Target, ribosome-binding factor A from Bacteroidota: MESQRQQKISRLLQRDLGDILQKDKNNLGLGAMLTVTKVTVTSDLSLAKVYVSLLAAKDNAAVITNLNKHTKEVRYILGQRVRNQLRVIPSLQFFEDDSLDYLENIERILKEN

Starting antibody Fv, numbered sequentially along each chain: VH: QVQLQESGPGLVKPSETLSLTCTVSGFLDDEAGYHWVRQAPGKGLEWLGVIFVSGYTHYNTPFTSRLTISVDTSKNQFSLKLSSVTAADTAVYYCARISYDMNQHWGQGTLVTVSS VL: EIVLTQSPDFQSVTPKEKVTITCRASQSVSNALHWYQQKPDQSPKLLIKHANQLVSGIPSRFSGSGSGTDFTLTINSLEAEDAATYYCQQPYQFPVTFGQGTKLEIK

Backbone model:
Amino acid sequence: MESQRQQKISRLLQRDLGDILQKDKNNLGLGAMLTVTKVTVTSDLSLAKVYVSLLAAKDNAAVITNLNKHTKEVRYILGQRVRNQLRVIPSLQFFEDDSLDYLENIERILKEN
Amino acid sequence: QVQLQESGPGLVKPSETLSLTCTVSGFLDDEAGYHWVRQAPGKGLEWLGVIFVSGYTHYNTPFTSRLTISVDTSKNQFSLKLSSVTAADTAVYYCARISYDMNQHWGQGTLVTVSS
Amino acid sequence: EIVLTQSPDFQSVTPKEKVTITCRASQSVSNALHWYQQKPDQSPKLLIKHANQLVSGIPSRFSGSGSGTDFTLTINSLEAEDAATYYCQQPYQFPVTFGQGTKLEIK
């Protein structure tokens, strides 16, 4: 279970990383639309796992690989925004949001009607 | 102590390309951005852009069509090319290394004059 | 882009007096607002980072305050060496922007 502090940091990072990726002019998404759907932070706050949903990607794995090549640049921009709020800016690691979990959740909601 | 030094021609003709190089003592690290900032005589500071050692860049909006910033990690250098210059591009050009926690090192600046 | 507007543009000040310079951002920059000093023929020098954090080696007569859109640089007891131009700067989002500058002169 994430602590209240971890949850607050996760929401902060989700908002700021979402904005950073939306405004990216270096084509980190390789033409795909990127949405940050979830962020989780480790208990020592050293790592943030960033889950992204990919829309219109030609190769999902290539997009995730490309994002992970640029974690330090994204972290630099993030640090400019949140340095005063976080003593240590976590390292970033990007993951594809599992669309299977979304499909299962949507199917469950539809069946409950 | 990290030191930065700008170099390049001090005089450029209109319509030509302004080219500057910043040499960094030590090595170019991946915890910082490498910036160009200029200042026209008697005017304020104007940010031009940043490059990271990966080649990732951001440019100020008015310069996106004319400005290229590049990096050569083997020479510990990053460079600026500004095409199609006019007298309005006459300025002191500074290079700077700025980390995400605002640890900073600036070059001394170099005046570039665009003269017809 | 985020526009930073400083006030005043120019101020002539007697030594030992308190000086206040303001910076207003066109949208929130949280605490990502920094203050620089620039003397003639010199590169800019960082004074205050993250709105209110004094940089190591900067005299304690300098301080900063504010968050969001409204920020203030204060020089509590002006010294002759403080005659310079002062800039606020935000790297909250690209493009990085500077205020137009505030020139301080000593009477």

All structures and outcomes here are computed predictions, and none has been tested by experiment.

## Mutant 1

What does light P91T do to the starting design?

Result: It comes out ahead in the prediction and becomes the baseline. The proline in CDR-L3 rests against target Q80. Threonine keeps that contact and adds a hydrogen bond to the glutamine, a likely source of the gain, though new heavy-chain contacts also appear.

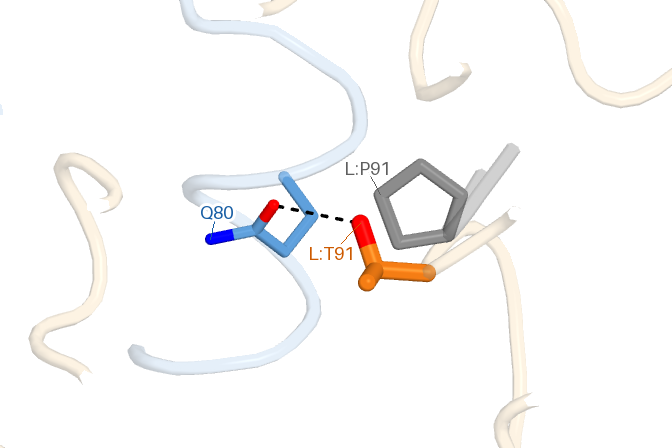
Light P91T beside target Q80, with the old side chain gray, the new one orange and the target blue. Only one of the repeated predictions is pictured each time, with dashes for its possible hydrogen bonds; only those that persist from model to model count as bonds in the text.

## Mutant 2

How does light Q93E compare with this baseline?

Result: The two come out level, and the change is not kept. A hydrogen bond to target K23 becomes a salt bridge. Glutamate suits a lysine partner, but the cost of drawing charges out of water may cancel the benefit.

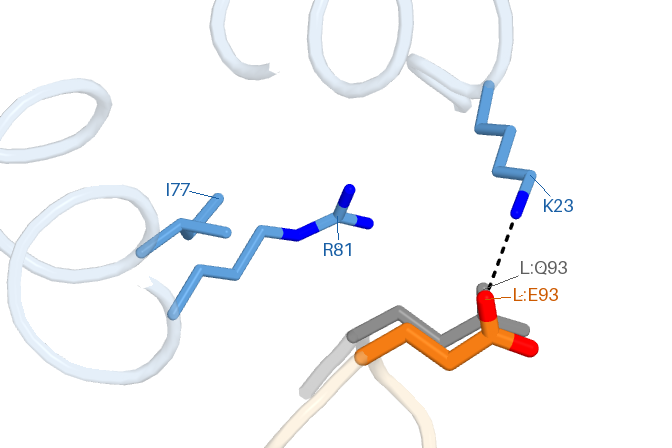
Light Q93E with target K23, I77 and R81.

## Mutant 3

What follows from heavy D30Y+Y56G with light Y92R?

Result: The mutant comes out far behind, with no reliable pose. In the baseline, heavy D30 forms a salt bridge with target K72, and light Y92 lies against target R81. Heavy Y56 hydrogen-bonds to target D24 and touches N27, L28, H70 and E73. Lost charge pairing, lost ring contacts or repulsion between arginines could each contribute.

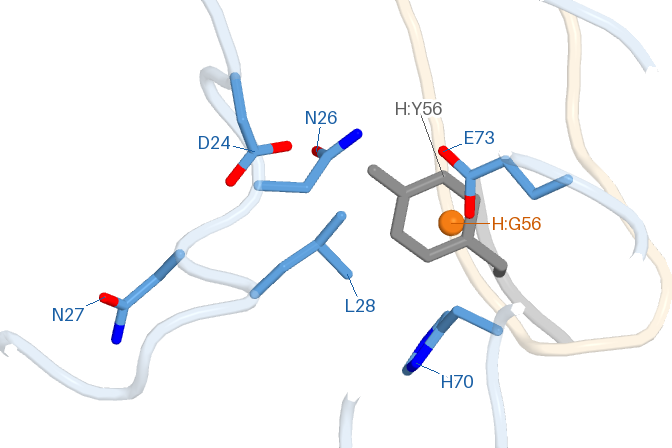
Heavy Y56G with target D24, N27, L28, H70 and E73.

## Mutant 4

Where does heavy E31R+H58G with light Y92E land?

Result: It falls behind in the prediction. Reversing the charge of heavy E31 removes its salt bridge to target R75, and heavy G58 cannot keep the histidine's hydrogen bond to target D24. Light E92 gains a salt bridge to target R81 but sits near the acidic D19. The losses apparently outweigh the new pairing.

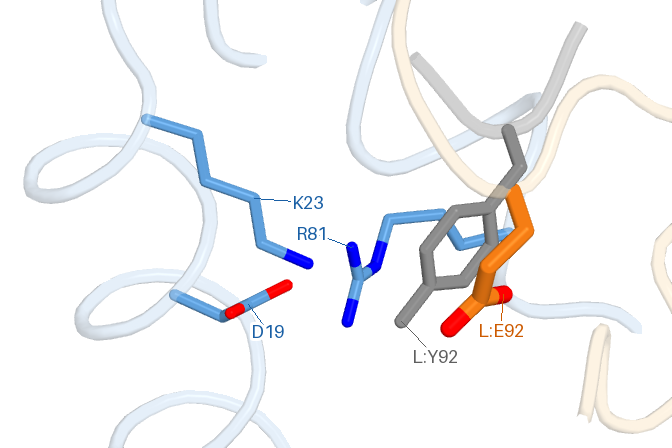
Light Y92E among target D19, K23 and R81.

## Mutant 5

What is the effect of heavy F52P alone?

Result: The prediction puts it far behind and finds no dependable pose. The phenylalanine in CDR-H2 lies against E73 and Y76 on a target helix. Proline removes that broad ring and restricts the backbone, so it may both empty the contact and distort the loop.

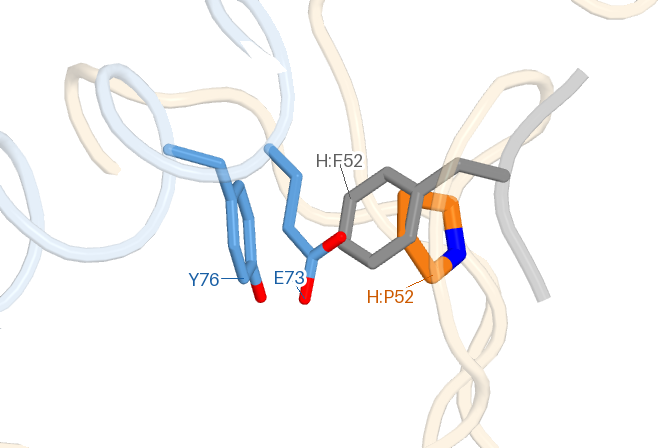
Heavy F52P facing target E73 and Y76.

## Mutant 6

How does heavy F52Y+S99L+D101K fare?

Result: This combination comes out behind. Heavy Y52 still meets target E73 but no longer Y76, which also loses its hydrogen bond from heavy H35. Heavy K101 puts a positive charge beside target R83, where aspartate made a salt bridge. Heavy position 99 only grazes the target before and after, so the other changes are likelier causes.

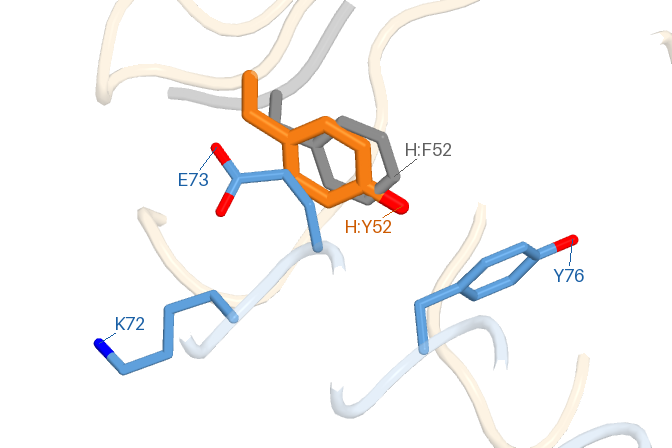
Heavy F52Y with target K72, E73 and Y76.

## Mutant 7

What happens with light A32L+Y92Q+F94T?

Result: It trails far behind, and its placement is uncertain. In the baseline, light A32 contacts target Q80, light Y92 meets R81, and light F94 covers Y76 and I77. Replacing both rings with polar groups probably weakens the fit along this helix, and leucine may crowd the alanine's space.

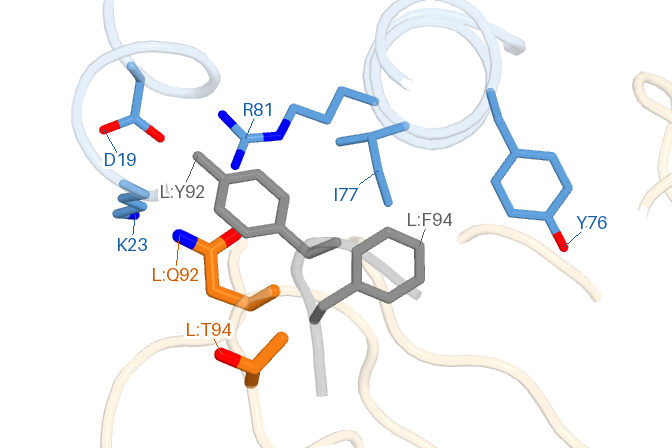
Light Y92Q+F94T laid onto the baseline pose, with target D19, K23, Y76, I77 and R81.

## Mutant 8

What does the prediction make of heavy E31R+H35Y+F52N?

Result: The mutant comes out far behind, in a different pose. The original residues engage target R75, Y76 and E73. Now heavy R31 lies by target T37 and S99 to Y102, heavy N52 meets target M33 and T35, and heavy Y35 has no stable partner. These contacts more likely reflect loss of the original site than a useful alternative.

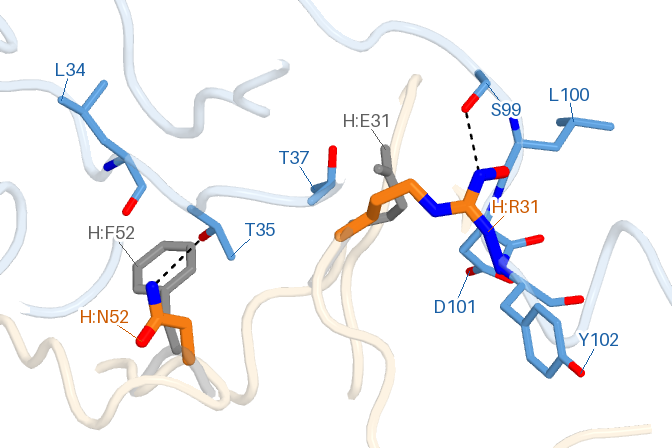
Heavy E31R+F52N with target T35, T37 and S99 to Y102, the old binder laid onto the new pose.

## Mutant 9

How does heavy Y100T affect the design?

Result: It comes out about even, so the baseline stays. Threonine gives up the tyrosine's contacts with target R75 and I89, but still touches Y76 and keeps the backbone hydrogen bond to Q80. The large ring in CDR-H3 seems less important than its reach suggests.

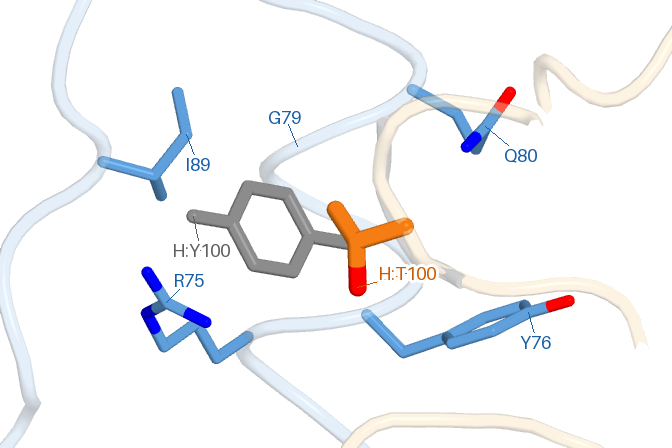
Heavy Y100T with target R75, Y76, Q80 and I89.

## Mutant 10

What comes of heavy S54G with light S30K+F94M?

Result: The prediction places it behind. Heavy G54 lacks the hydroxyl that bonded to target E73, and light K30 brings a positive charge near target R15. Light M94, though hydrophobic, does not hold the phenylalanine's contacts with target Y76 and I77. Any of these could account for the decline.

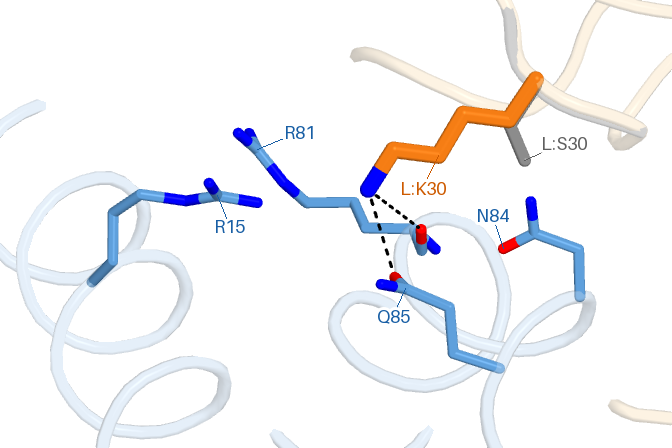
Light S30K with target R15, R81, N84 and Q85, the old binder laid onto the new pose.

## Mutant 11

Where does heavy Y56S+D101R+M102R stand?

Result: It draws level with the baseline and is not carried forward. Heavy S56 trades the tyrosine's contacts for hydrogen bonds to target N26 and E73. Heavy R101 loses the salt bridge to target R83 and sits near the like-charged R75, while heavy R102 loses touch with target Q80. New bonds from heavy T57 and H58 to target N26 may compensate, but the contacts do not fully explain the tie.

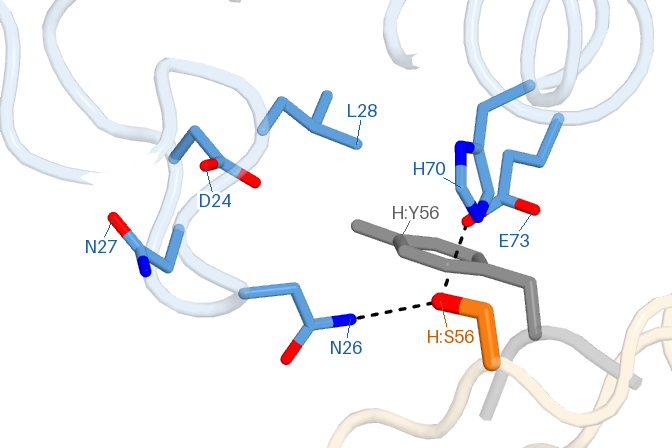
Heavy Y56S with target D24, N26, H70 and E73.

## Mutant 12

How does heavy D101L with light S30T+F94E compare?

Result: It comes out behind in the prediction. Heavy L101 cannot pair with target R83, and light E94 leaves target Y76 and I77, a hydrophobic surface ill suited to a carboxylate. Light position 30 remains peripheral. Since mutant 11 tolerates losing the same salt bridge, suspicion falls on light F94E, though it is not tested alone.

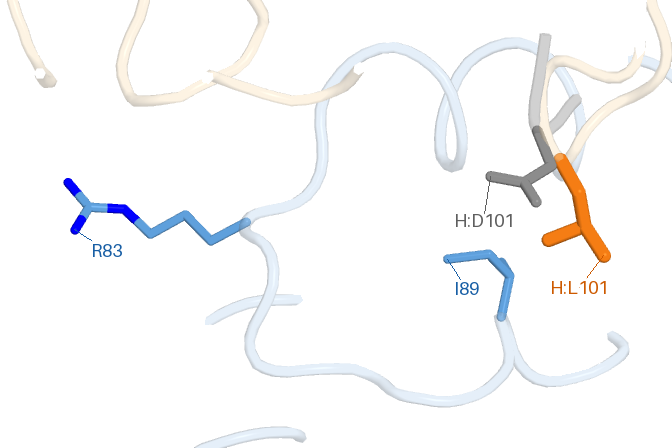
Heavy D101L with target R83 and I89.

## Mutant 13

What happens with heavy A32Y and light N31S+Q93E?

Result: The mutant comes out ahead and becomes the baseline, with light P91T retained. Light S31 keeps the asparagine's contact with target N84 and adds a hydrogen bond to it. Light E93 again forms a salt bridge with target K23, despite the nearby D19, while heavy position 32 only brushes target Y76 either way. Light Q93E alone made no clear difference, which points to the other changes or to the combination.

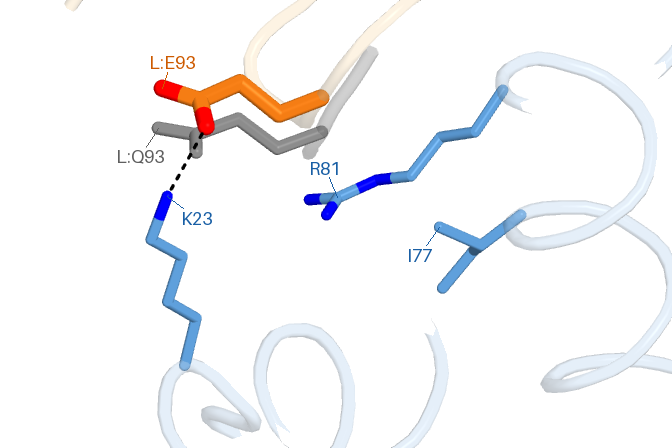
Light Q93E in this combination, with target K23, I77 and R81.

## Mutant 14

What does heavy F52E do to the new baseline?

Result: It drops far behind, and the prediction cannot settle on a pose. The ring against target E73 and Y76 gives way to a negative charge that E73 would be expected to repel. Proline and glutamate differ greatly yet fare alike here, suggesting that the missing ring is the shared problem.

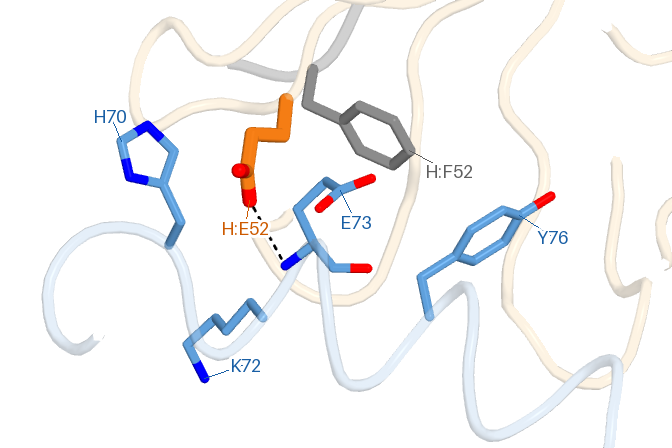
Heavy F52E with target H70, K72, E73 and Y76.

## Mutant 15

How does heavy M102S fare?

Result: Neither ahead nor behind, it leaves the baseline in place. Methionine only skims target Q80 in this baseline, whereas serine hydrogen-bonds to it, as now do light H34 and the backbone of heavy S99. Heavy Y100 meanwhile loses contact with target G79 and R83, which may offset the added bonds.

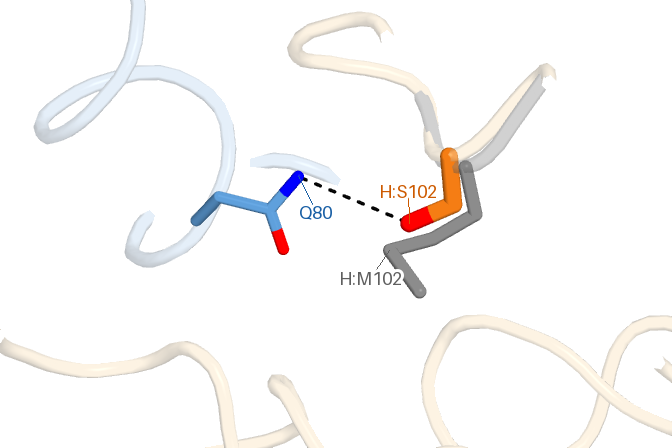
Heavy M102S beside target Q80.

## Mutant 16

What follows from heavy D30A+F52I+D101Q?

Result: This set comes out far behind in the prediction. Heavy A30 and Q101 forfeit the salt bridges to target K72 and R83. Heavy I52 still touches target E73 and Y76, but heavy Y100 loses its hold on Y76 and Q80. The lost charges may be responsible, or a branched side chain may stand in poorly for a flat ring.

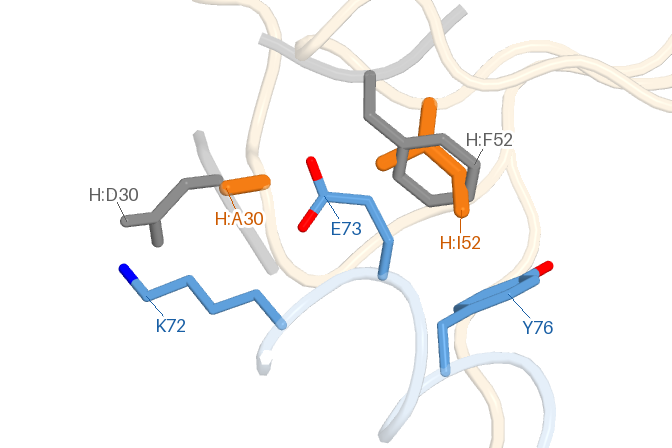
Heavy D30A+F52I with target K72, E73 and Y76.

## Mutant 17

What is the effect of heavy Y100F?

Result: The prediction has it about level, and the change is not kept. Phenylalanine preserves the contacts with target Y76, G79, R83 and I89, along with the backbone bond to Q80. The tyrosine's hydroxyl appears to add little.

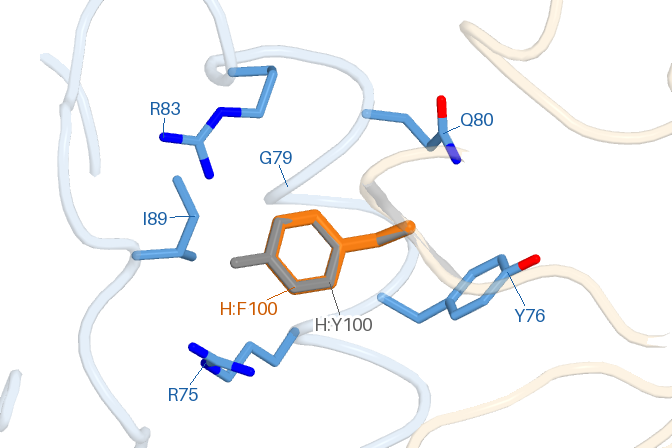
Heavy Y100F with target Y76, G79, Q80, R83 and I89.

## What the predictions favor

The best design is mutant 13, carrying heavy A32Y and light N31S+P91T+Q93E. It comes out far ahead of the start, with a confidently predicted interface.

Its sequence: VH: QVQLQESGPGLVKPSETLSLTCTVSGFLDDEYGYHWVRQAPGKGLEWLGVIFVSGYTHYNTPFTSRLTISVDTSKNQFSLKLSSVTAADTAVYYCARISYDMNQHWGQGTLVTVSS VL: EIVLTQSPDFQSVTPKEKVTITCRASQSVSSALHWYQQKPDQSPKLLIKHANQLVSGIPSRFSGSGSGTDFTLTINSLEAEDAATYYCQQTYEFPVTFGQGTKLEIK

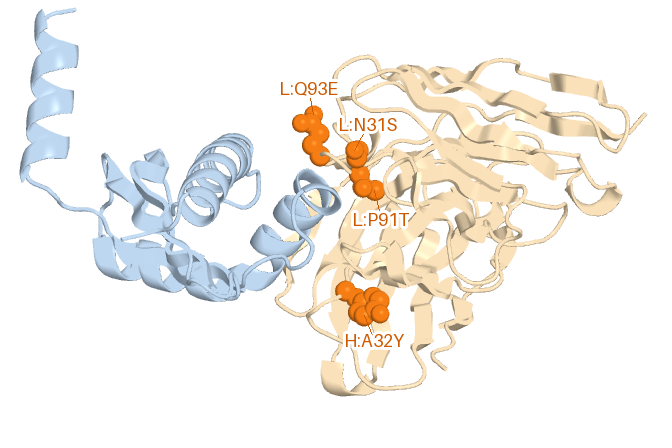
The whole final complex, target pale blue and binder pale orange, with side chains that differ from the start as orange spheres.

The predictions favor aromatic rings against the target's helical surface from E73 to R81. The clearest case is phenylalanine at heavy 52, against target E73 and Y76. Light F94 on target Y76 and I77 and light Y92 on target R81 also look worth keeping, although that evidence comes only from combined changes.

Around these rings, small hydrogen-bonding side chains are favored: light T91 for target Q80 and, less certainly, light S31 for target N84 and heavy S54 for target E73. The best design also keeps heavy H35 bonded to target Y76, and sets the acidic heavy D30, E31 and D101 against target K72, R75 and R83.

There is latitude at heavy 100, heavy 102 and light 93, where the single changes tried come out level, so an extra hydrogen bond or salt bridge does not guarantee stronger predicted binding. The things to avoid are replacing heavy F52, stripping the CDR-L3 rings and removing several salt bridges at once.